# Mutating a minibinder against a Geoglobus methyltransferase domain

The binder covered a surface of a methyltransferase domain from Geoglobus where a helix bearing aromatic and aliphatic side chains lay beside an arginine-rich strand and neighbouring loops. Every structure and binding effect described here was predicted by computation, not measured.

Target sequence: MGILEKFEQFEGEGARRYDRAVSRFSFILYWHALRDLKRIGVKGKYLEAGCGPGILAVRVAKELGVEVVAFDISGSMVEIARKRARDAGVSVRFVVGDVERDYFGEFDVVYSTFSLHHWENPEKGLENLWRMVKAGGVLYILDARREGFVGHGLSFYEFKSFFENLENAGKIEVRRRFPLMVSGIAVKEV

Starting binder sequence: MKLTKSELSAFARIQDLTVEAIKNDDFGPDGKVTVIVKDVSPETLSKFLEISSGDDLNLEVILEN

The predicted pose of the binder on its target:
């Protein structure tokens, strides 16, 4: 059971503390992701898998100056994300989609944050995302490690093994990230 | 590793304090984040440091009991 999942059970005062804790946790996710994507420095077309309410997608489009397509399985989340982009005056294409089944074309960067541990079959989802990475493109994943008490998703070593076995991957980086997260970067060979 | 409810609560408190420090740009000269936590045993802190080993943060936790 992850730390944030434990807080989901509270009401009243617990709910207010939960809201503050979730806000701080969302900060650290975006802090890692934006720093990593800026360091990767790839220009072109980006795909975000599991965009939720679109906070990161809008920030990536705005701060990196790249074209972003983003999807989430929840139509409700996609509607929230579209409103967020409109309110911010930022152009992002949001669609409803399933990471395990849907194909959106090829992208220079495919990325996902804090979504993988919710997928029914994380390896199938990762393989589908890899198909959408162009030759010379990048896959970036940041998620909770299963041993971080989330109860599902991939452990650090399962993450590392998956990335190391990607077909036609040249450069690979898998790191533990504070708190109890893991990131993976893979560059697809030309 | 199996953890008690109390140990998980302590882990959450340490992590929350650490994230707050990062959010407030409270880094020392060497990028070190220092947090002070109450009501955490040395044994519980040792478990926290073990499970967090290799995480990409220069973190110092000081017990104030």
């Amino acid at each position: 059971m992850g730390i944030l999942e434990k807080f989901e059970q509270f009401e009243g005062e617990g709910a207010r503390r939960y809201d503050r804790a979730v806000s701080r946790f969302s900060f650290i996710l975006y802090w890692h992701a934006l720093r990593d994507l800026k360091r990767i420095g790839v220009k072109g077309k980006y795909l975000e898998a599991g965009c939720g309410p679109g906070i990161l997608a809008v920030r990536v489009a705005k701060e990196l100056g790249v074209e972003v397509v983003a999807f989430d399985i929840s139509g409700s989340m996609v509607e929230i994300a579209r409103k967020r982009a409109r309110d911010a005056g930022v152009s992002v294409r949001f669609v409803v989609g399933d990471v395990e089944r849907d194909y959106f074309g090829e992208f220079d960067v495919v990325y996902s944050t804090f979504s993988l541990h919710h997928w029914e079959n994380p390896e199938k989802g990762l393989e589908n995302l890899w198909r959408m990475v162009k030759a010379g493109g990048v896959l970036y994943i940041l998620d909770a490690r299963r041993e971080g008490f989330v109860g599902h998703g991939l452990s650090f070593y399962e993450f590392k093994s998956f990335f190391e076995n990607l077909e036609n991957a040249g450069k690979i980086e898998v790191r533990r990230r504070f708190p109890l997260m893991v990131s993976g970067i893979a560059v697809k060979e030309v | 590793m199996k953890l008690t409810k109390s140990e998980l609560s302590a882990f959450a408190r340490i992590q929350d304090l650490t994230v707050e420090a990062i959010k407030n740009d409270d880094f020392g000269p060497d990028g070190k984040v220092t947090v002070i936590v109450k009501d955490v045993s040395p044994e519980t802190l040792s478990k926290f440091l073990e499970i967090s080993s290799g995480d990409d943060l220069n973190l110092e936790v000081i017990l104030e009991n």

The binder's first helix lay against target residues R24, F27, I28, W31, F178 and P179, while its second helix and an acidic loop met target R145, R177, F178 and L180. Each variant was made from the running best, initially this design.

## I22F

Binder I22, in the first helix, nestled against target I28, W31 and F178. The I22F variant was predicted to bind far less strongly and was discarded. It could not be placed reliably, perhaps because the ring was too bulky for this niche.

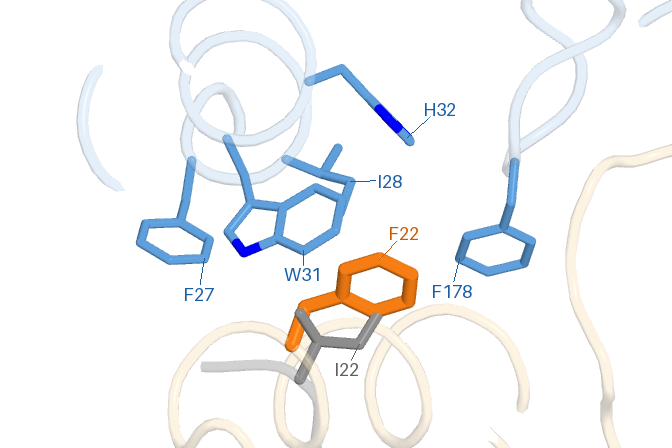
I22F near target I28, W31 and F178, with the old side chain gray, the new one orange and target residues blue. These views use one predicted model apiece and draw its polar contacts as dashes; some don't hold up in repeat predictions, and the text doesn't count them.

## I22L and D55W

I22L altered the same niche, while D55W replaced a loop aspartate that formed a salt bridge with target R145, hydrogen-bonded to the L180 backbone and leaned on R177 and F178. As a result, much predicted affinity was lost, and both were dropped. No dependable binding mode emerged. Losing the aspartate's polar bonds was a plausible cause, although leucine may have contributed.

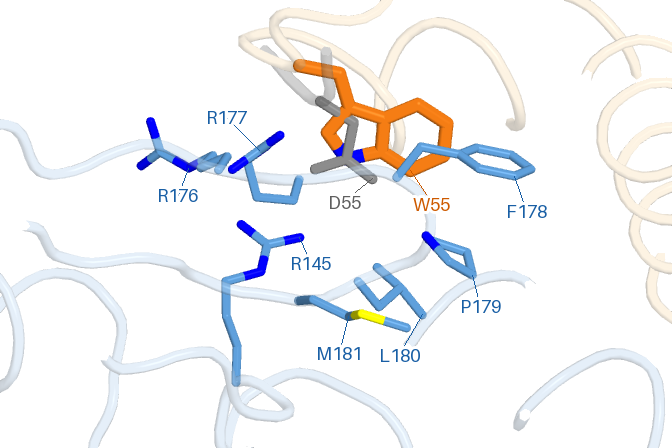
D55W beside target R145, R177, F178 and L180.

## K5E and I51L

Binder K5, in the first helix, grazed target K6; binder I51, in the second, contacted target L180 and made a backbone hydrogen bond to R145. With K5E and I51L, modelled binding held about steady, and the running best was retained. E5 had no lasting contact, while L51 lost target L180 but kept the hydrogen bond, which may have sufficed.

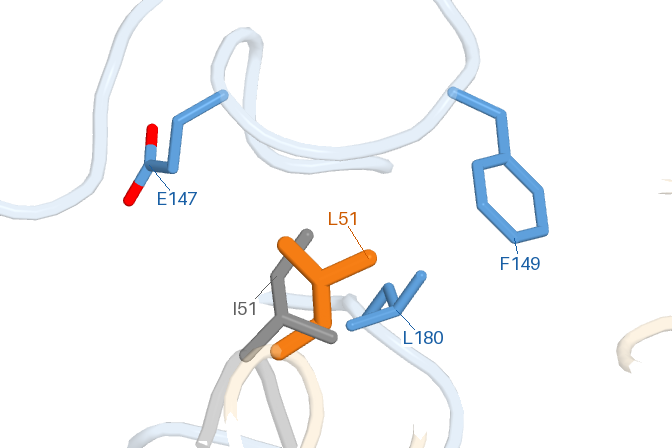
I51L near target E147, F149 and L180.

## G54N and D55F

In the binder's loop, G54N replaced a glycine that brushed target R176, and D55F removed the partner of target R145. The pair worsened computed binding and was rejected. The variant's placement was uncertain; lost charge or reduced loop flexibility could have been responsible.

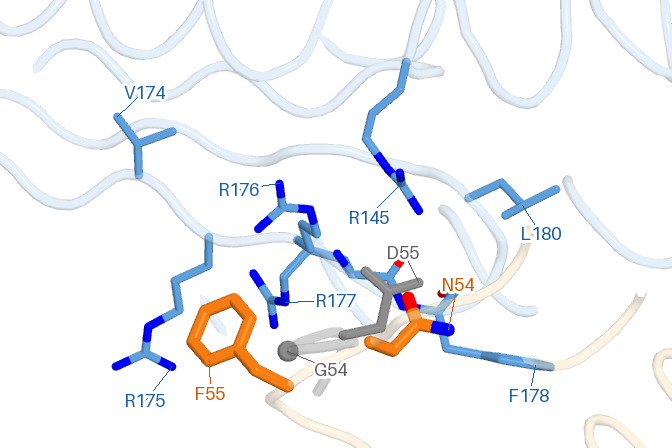
G54N and D55F near target R145, R176 and R177.

## L8K and Q15I

In the first helix, binder L8 skimmed target K6 and F149, and binder Q15 rested on target P179. With L8K and Q15I introduced, predicted affinity rose, giving a new running best. K8 only grazed target M1 and F149, I15 stayed on target P179, and binder F11 gained contact with target F149. Isoleucine plausibly suited the nonpolar proline ring better than glutamine, but neither mutation was tested alone.

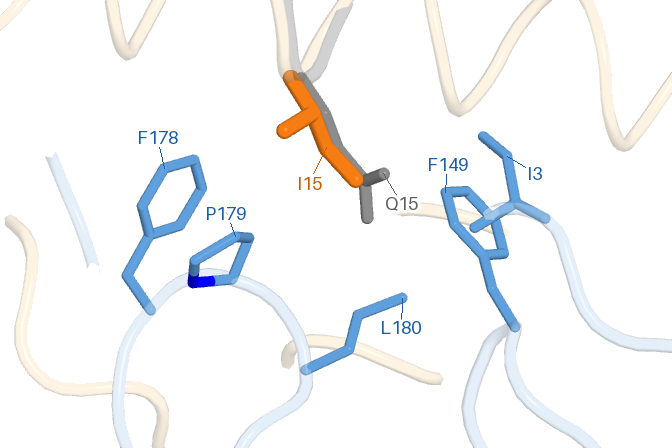
Q15I among target F149, F178, P179 and L180.

## I51L

I51L, at the position meeting target R145 and L180, was next tried alone. The variant was predicted to bind more strongly and became the running best. L51 again showed only the backbone hydrogen bond, so the contacts did not explain the gain. Earlier, K5E may have masked a benefit, or the benefit may have depended on the newly mutated first helix.

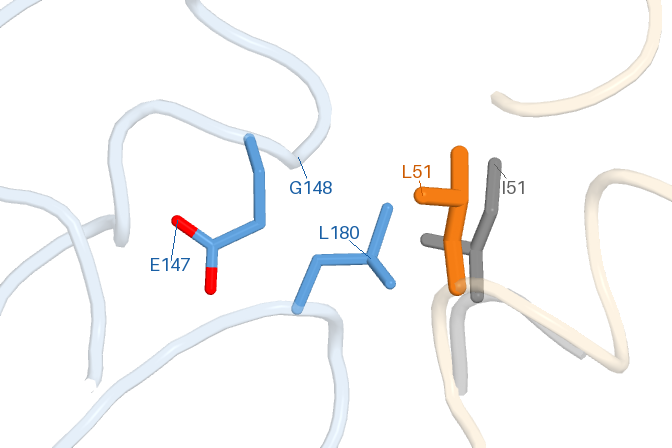
I51L near target E147, G148 and L180.

## T18L

Binder T18, in the first helix, lay against target F178. T18L cost predicted affinity and was not kept. Leucine still met target F178, as binder V19 and L59 now also did, suggesting that extra bulk crowded the ring without improving the fit.

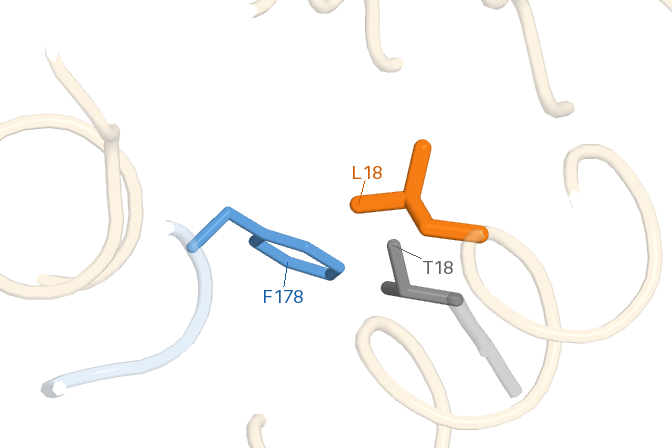
T18L beside target F178.

## A12R and D55N

A12R replaced a first-helix alanine resting on target F149, and D55N neutralized the partner of target R145. Modelled binding deteriorated versus the running best, which stood. R12 merely brushed target A21 and F149, while N55 contacted target R176 and R177 without the salt bridge or backbone hydrogen bond. New packing by binder I15 and I22 apparently could not compensate.

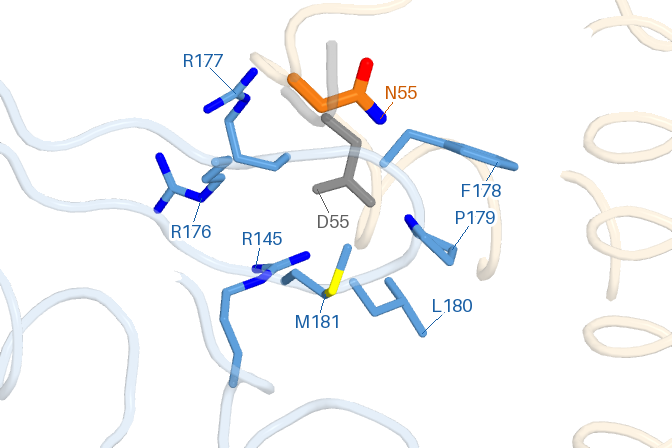
D55N near target R145, R176, R177 and L180.

## L51R and L59F

Binder L51 hydrogen-bonded to target R145, and L59, in the binder's second strand, scarcely reached target F178. Together, L51R and L59F worsened predicted binding and were discarded. The binder shifted, setting F59 against target I28, W31, H32 and F178, while R51 had no stable contact and D55 lost its bridge to target R145. The added aromatic packing may have come at the expense of polar anchoring.

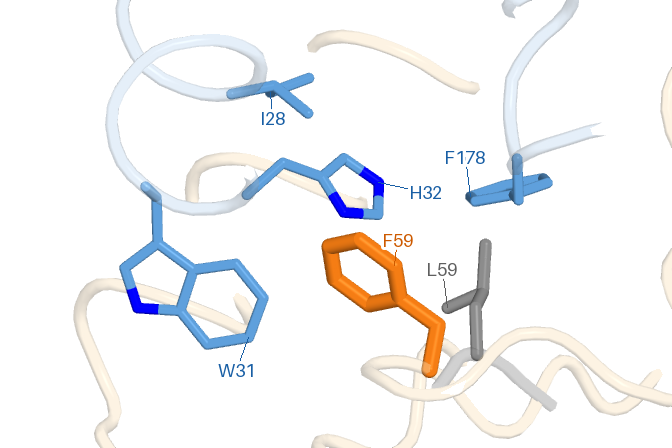
L59F near target I28, W31, H32 and F178, with the old binder superposed on the new pose.

## I15Y and L51F

I15Y and L51F placed aromatic rings at binder positions contacting target P179 and R145, respectively. The variant was expected to bind far less strongly and was rejected. Y15 reached target F178 and P179, and F51 met target L180 but lacked the hydrogen bond. Binder F11 and V19 lost target F149 and I28, respectively, suggesting that the rings disturbed the first helix's seating.

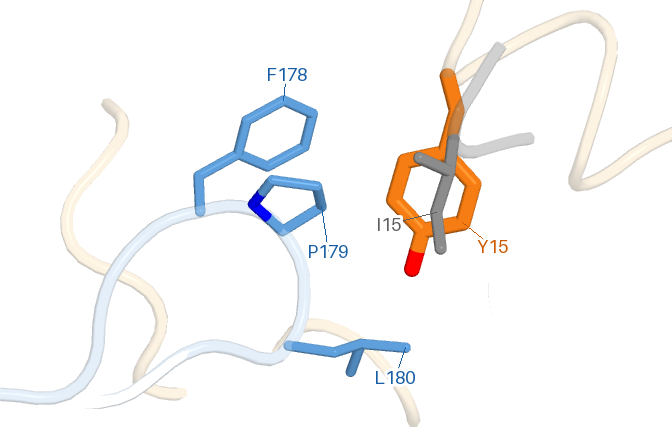
I15Y beside target F178, P179 and L180.

## V19F and I22W

In the first helix, binder V19 touched target R24 and I28, and binder I22 touched target I28, W31 and F178. As a result of V19F and I22W, much computed affinity was lost, and neither was kept. F19 met target I28 and W31, and W22 met target W31, H32 and F178, while binder E20 lost its packing against target R24. The larger rings probably fitted poorly between the helices.

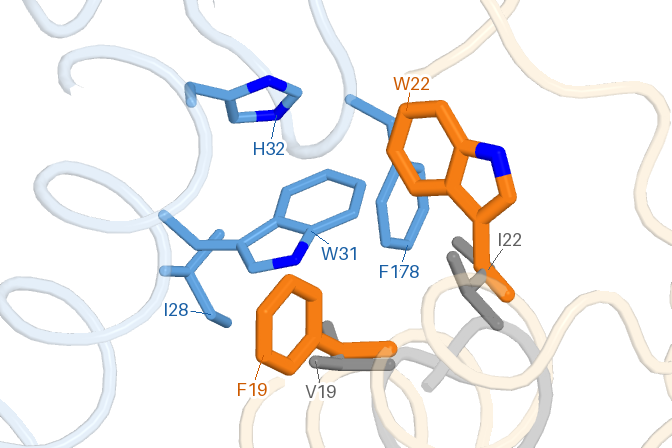
V19F and I22W near target I28, W31, H32 and F178, with the old binder superposed on the new pose.

## F11I and D56T

Binder F11, in the first helix, contacted target F149; loop residue D56 formed a salt bridge with target R177 and hydrogen-bonded to the F178 backbone. Under F11I and D56T, predicted binding deteriorated, leaving the running best unchanged. I11 made no steady contact, T56 only grazed target R176, R177 and F178, and packing around target R24 was lost. Either mutation could have removed an anchor.

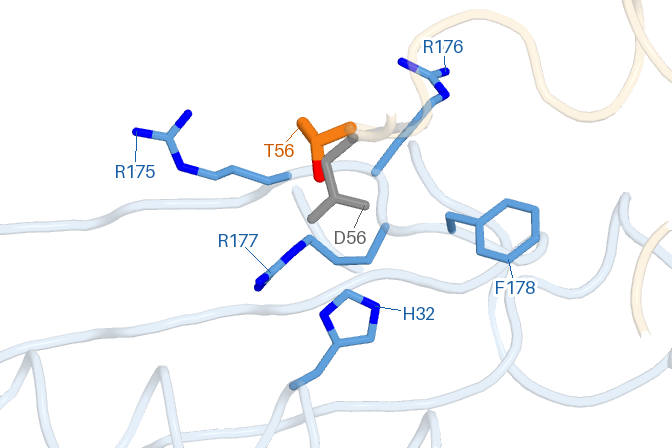
D56T near target R175, R176, R177 and F178.

## V19D

Binder V19 lay against target R24 and I28. V19D sharply worsened modelled binding and was dropped. No reliable arrangement was found, probably because burying a carboxylate against isoleucine cost more than the nearby arginine could repay.

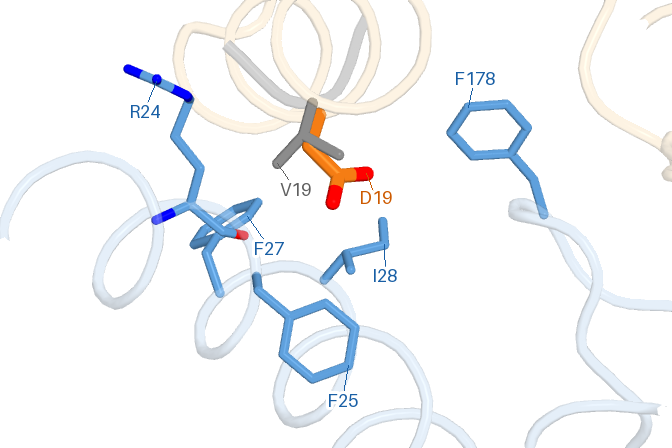
V19D near target R24 and I28, with the variant superposed on the earlier pose.

## M1L

The binder's terminal M1 lightly touched target G151. With M1L introduced, predicted affinity held about steady, and the mutation was not adopted. Leucine had no persistent contact, consistent with a peripheral position.

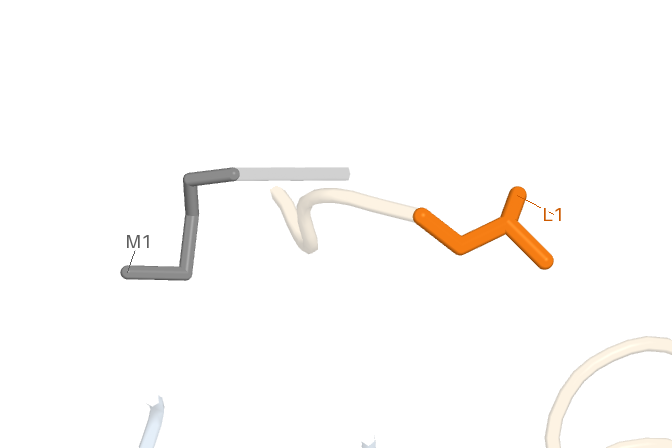
M1L, with the old binder superposed on the new pose and no target residue close enough to draw.

## A12V

Binder A12 rested on target F149. The A12V variant was predicted to bind about as strongly and was not carried forward. Valine made no steady contact, suggesting that the alanine's had contributed little.

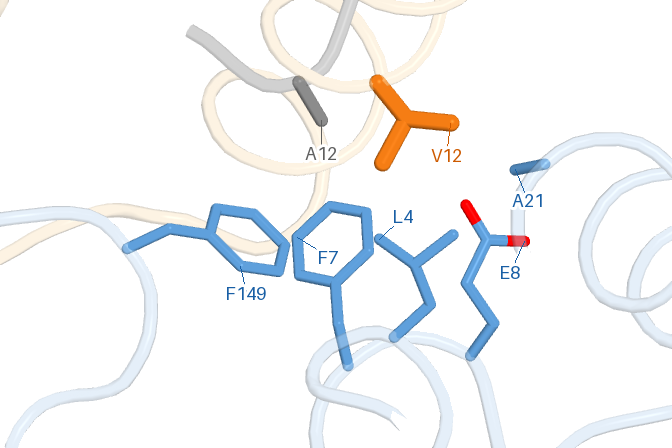
A12V near target F7, A21 and F149.

## F11N and D55Q

F11N and D55Q replaced the binder's partners for target F149 and R145, respectively. Predicted affinity suffered a large loss, and both were rejected. The binder had no well-defined position, plausibly because neutral amides could supply neither the aromatic surface nor the negative charge.

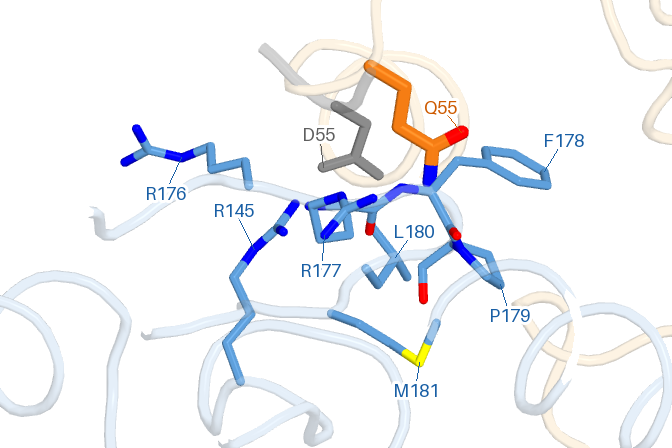
D55Q near target R145, R177 and L180, with the variant superposed on the earlier pose.

## D16A and S53K

Binder D16, in the first helix, formed a salt bridge with target R24, and loop residue S53 brushed target R176. With D16A and S53K, computed binding improved over the running best, and both were kept. A16 and K53 only grazed those respective arginines. Binder E20 no longer packed against target R24 but held a salt bridge to it, perhaps making D16 dispensable. Alanine also favors helices, although neither mutation's contribution was isolated.

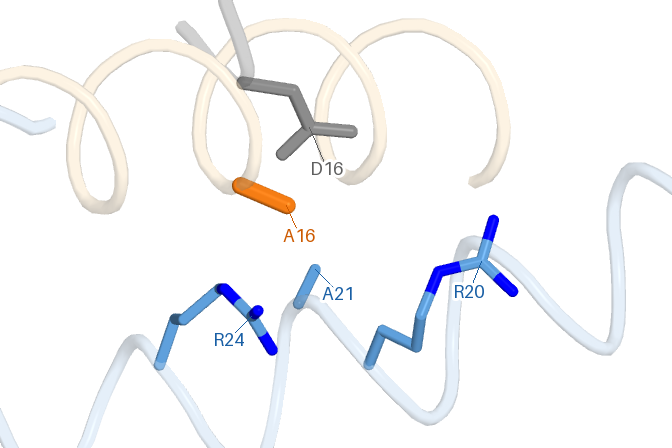
D16A near target R20, A21 and R24.

## The resulting design

The overall best design carried L8K, Q15I, D16A, I51L and S53K. It was predicted to bind far better than the start, through a confidently modelled interface.

Final binder sequence: MKLTKSEKSAFARIIALTVEAIKNDDFGPDGKVTVIVKDVSPETLSKFLELSKGDDLNLEVILEN

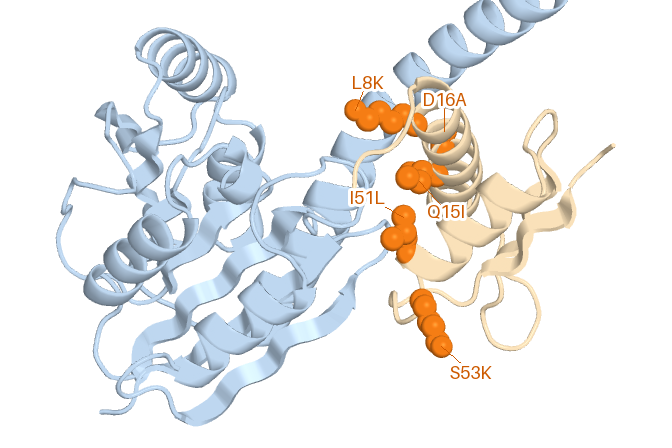
The final complex, with the target pale blue, the binder pale orange and side chains differing from the start as orange spheres.

## What the predictions favored

The predictions favored an acidic binder loop, with D55 pairing with target R145, D56 pairing with target R175 and R177, and both hydrogen-bonding to the target backbone. Every variant replacing either aspartate fared worse, although each carried a second mutation.

Along the binder's first helix, they favored aromatic F11 against target F149 and L180, followed by compact, uncharged side chains: I15 on target P179, T18 on target F178, V19 on target R24 and I28, and I22 on target W31. Binder E20, K23 and L57 completed the interface at target R24, F27 and F178, respectively, and leucine was preferred at position 51, with its backbone bonded to target R145. The clearest things to avoid were negative charge at binder position 19 and added bulk at 18 or 22; paired mutations also cautioned against aromatic rings at 15, 19, 51 and 59.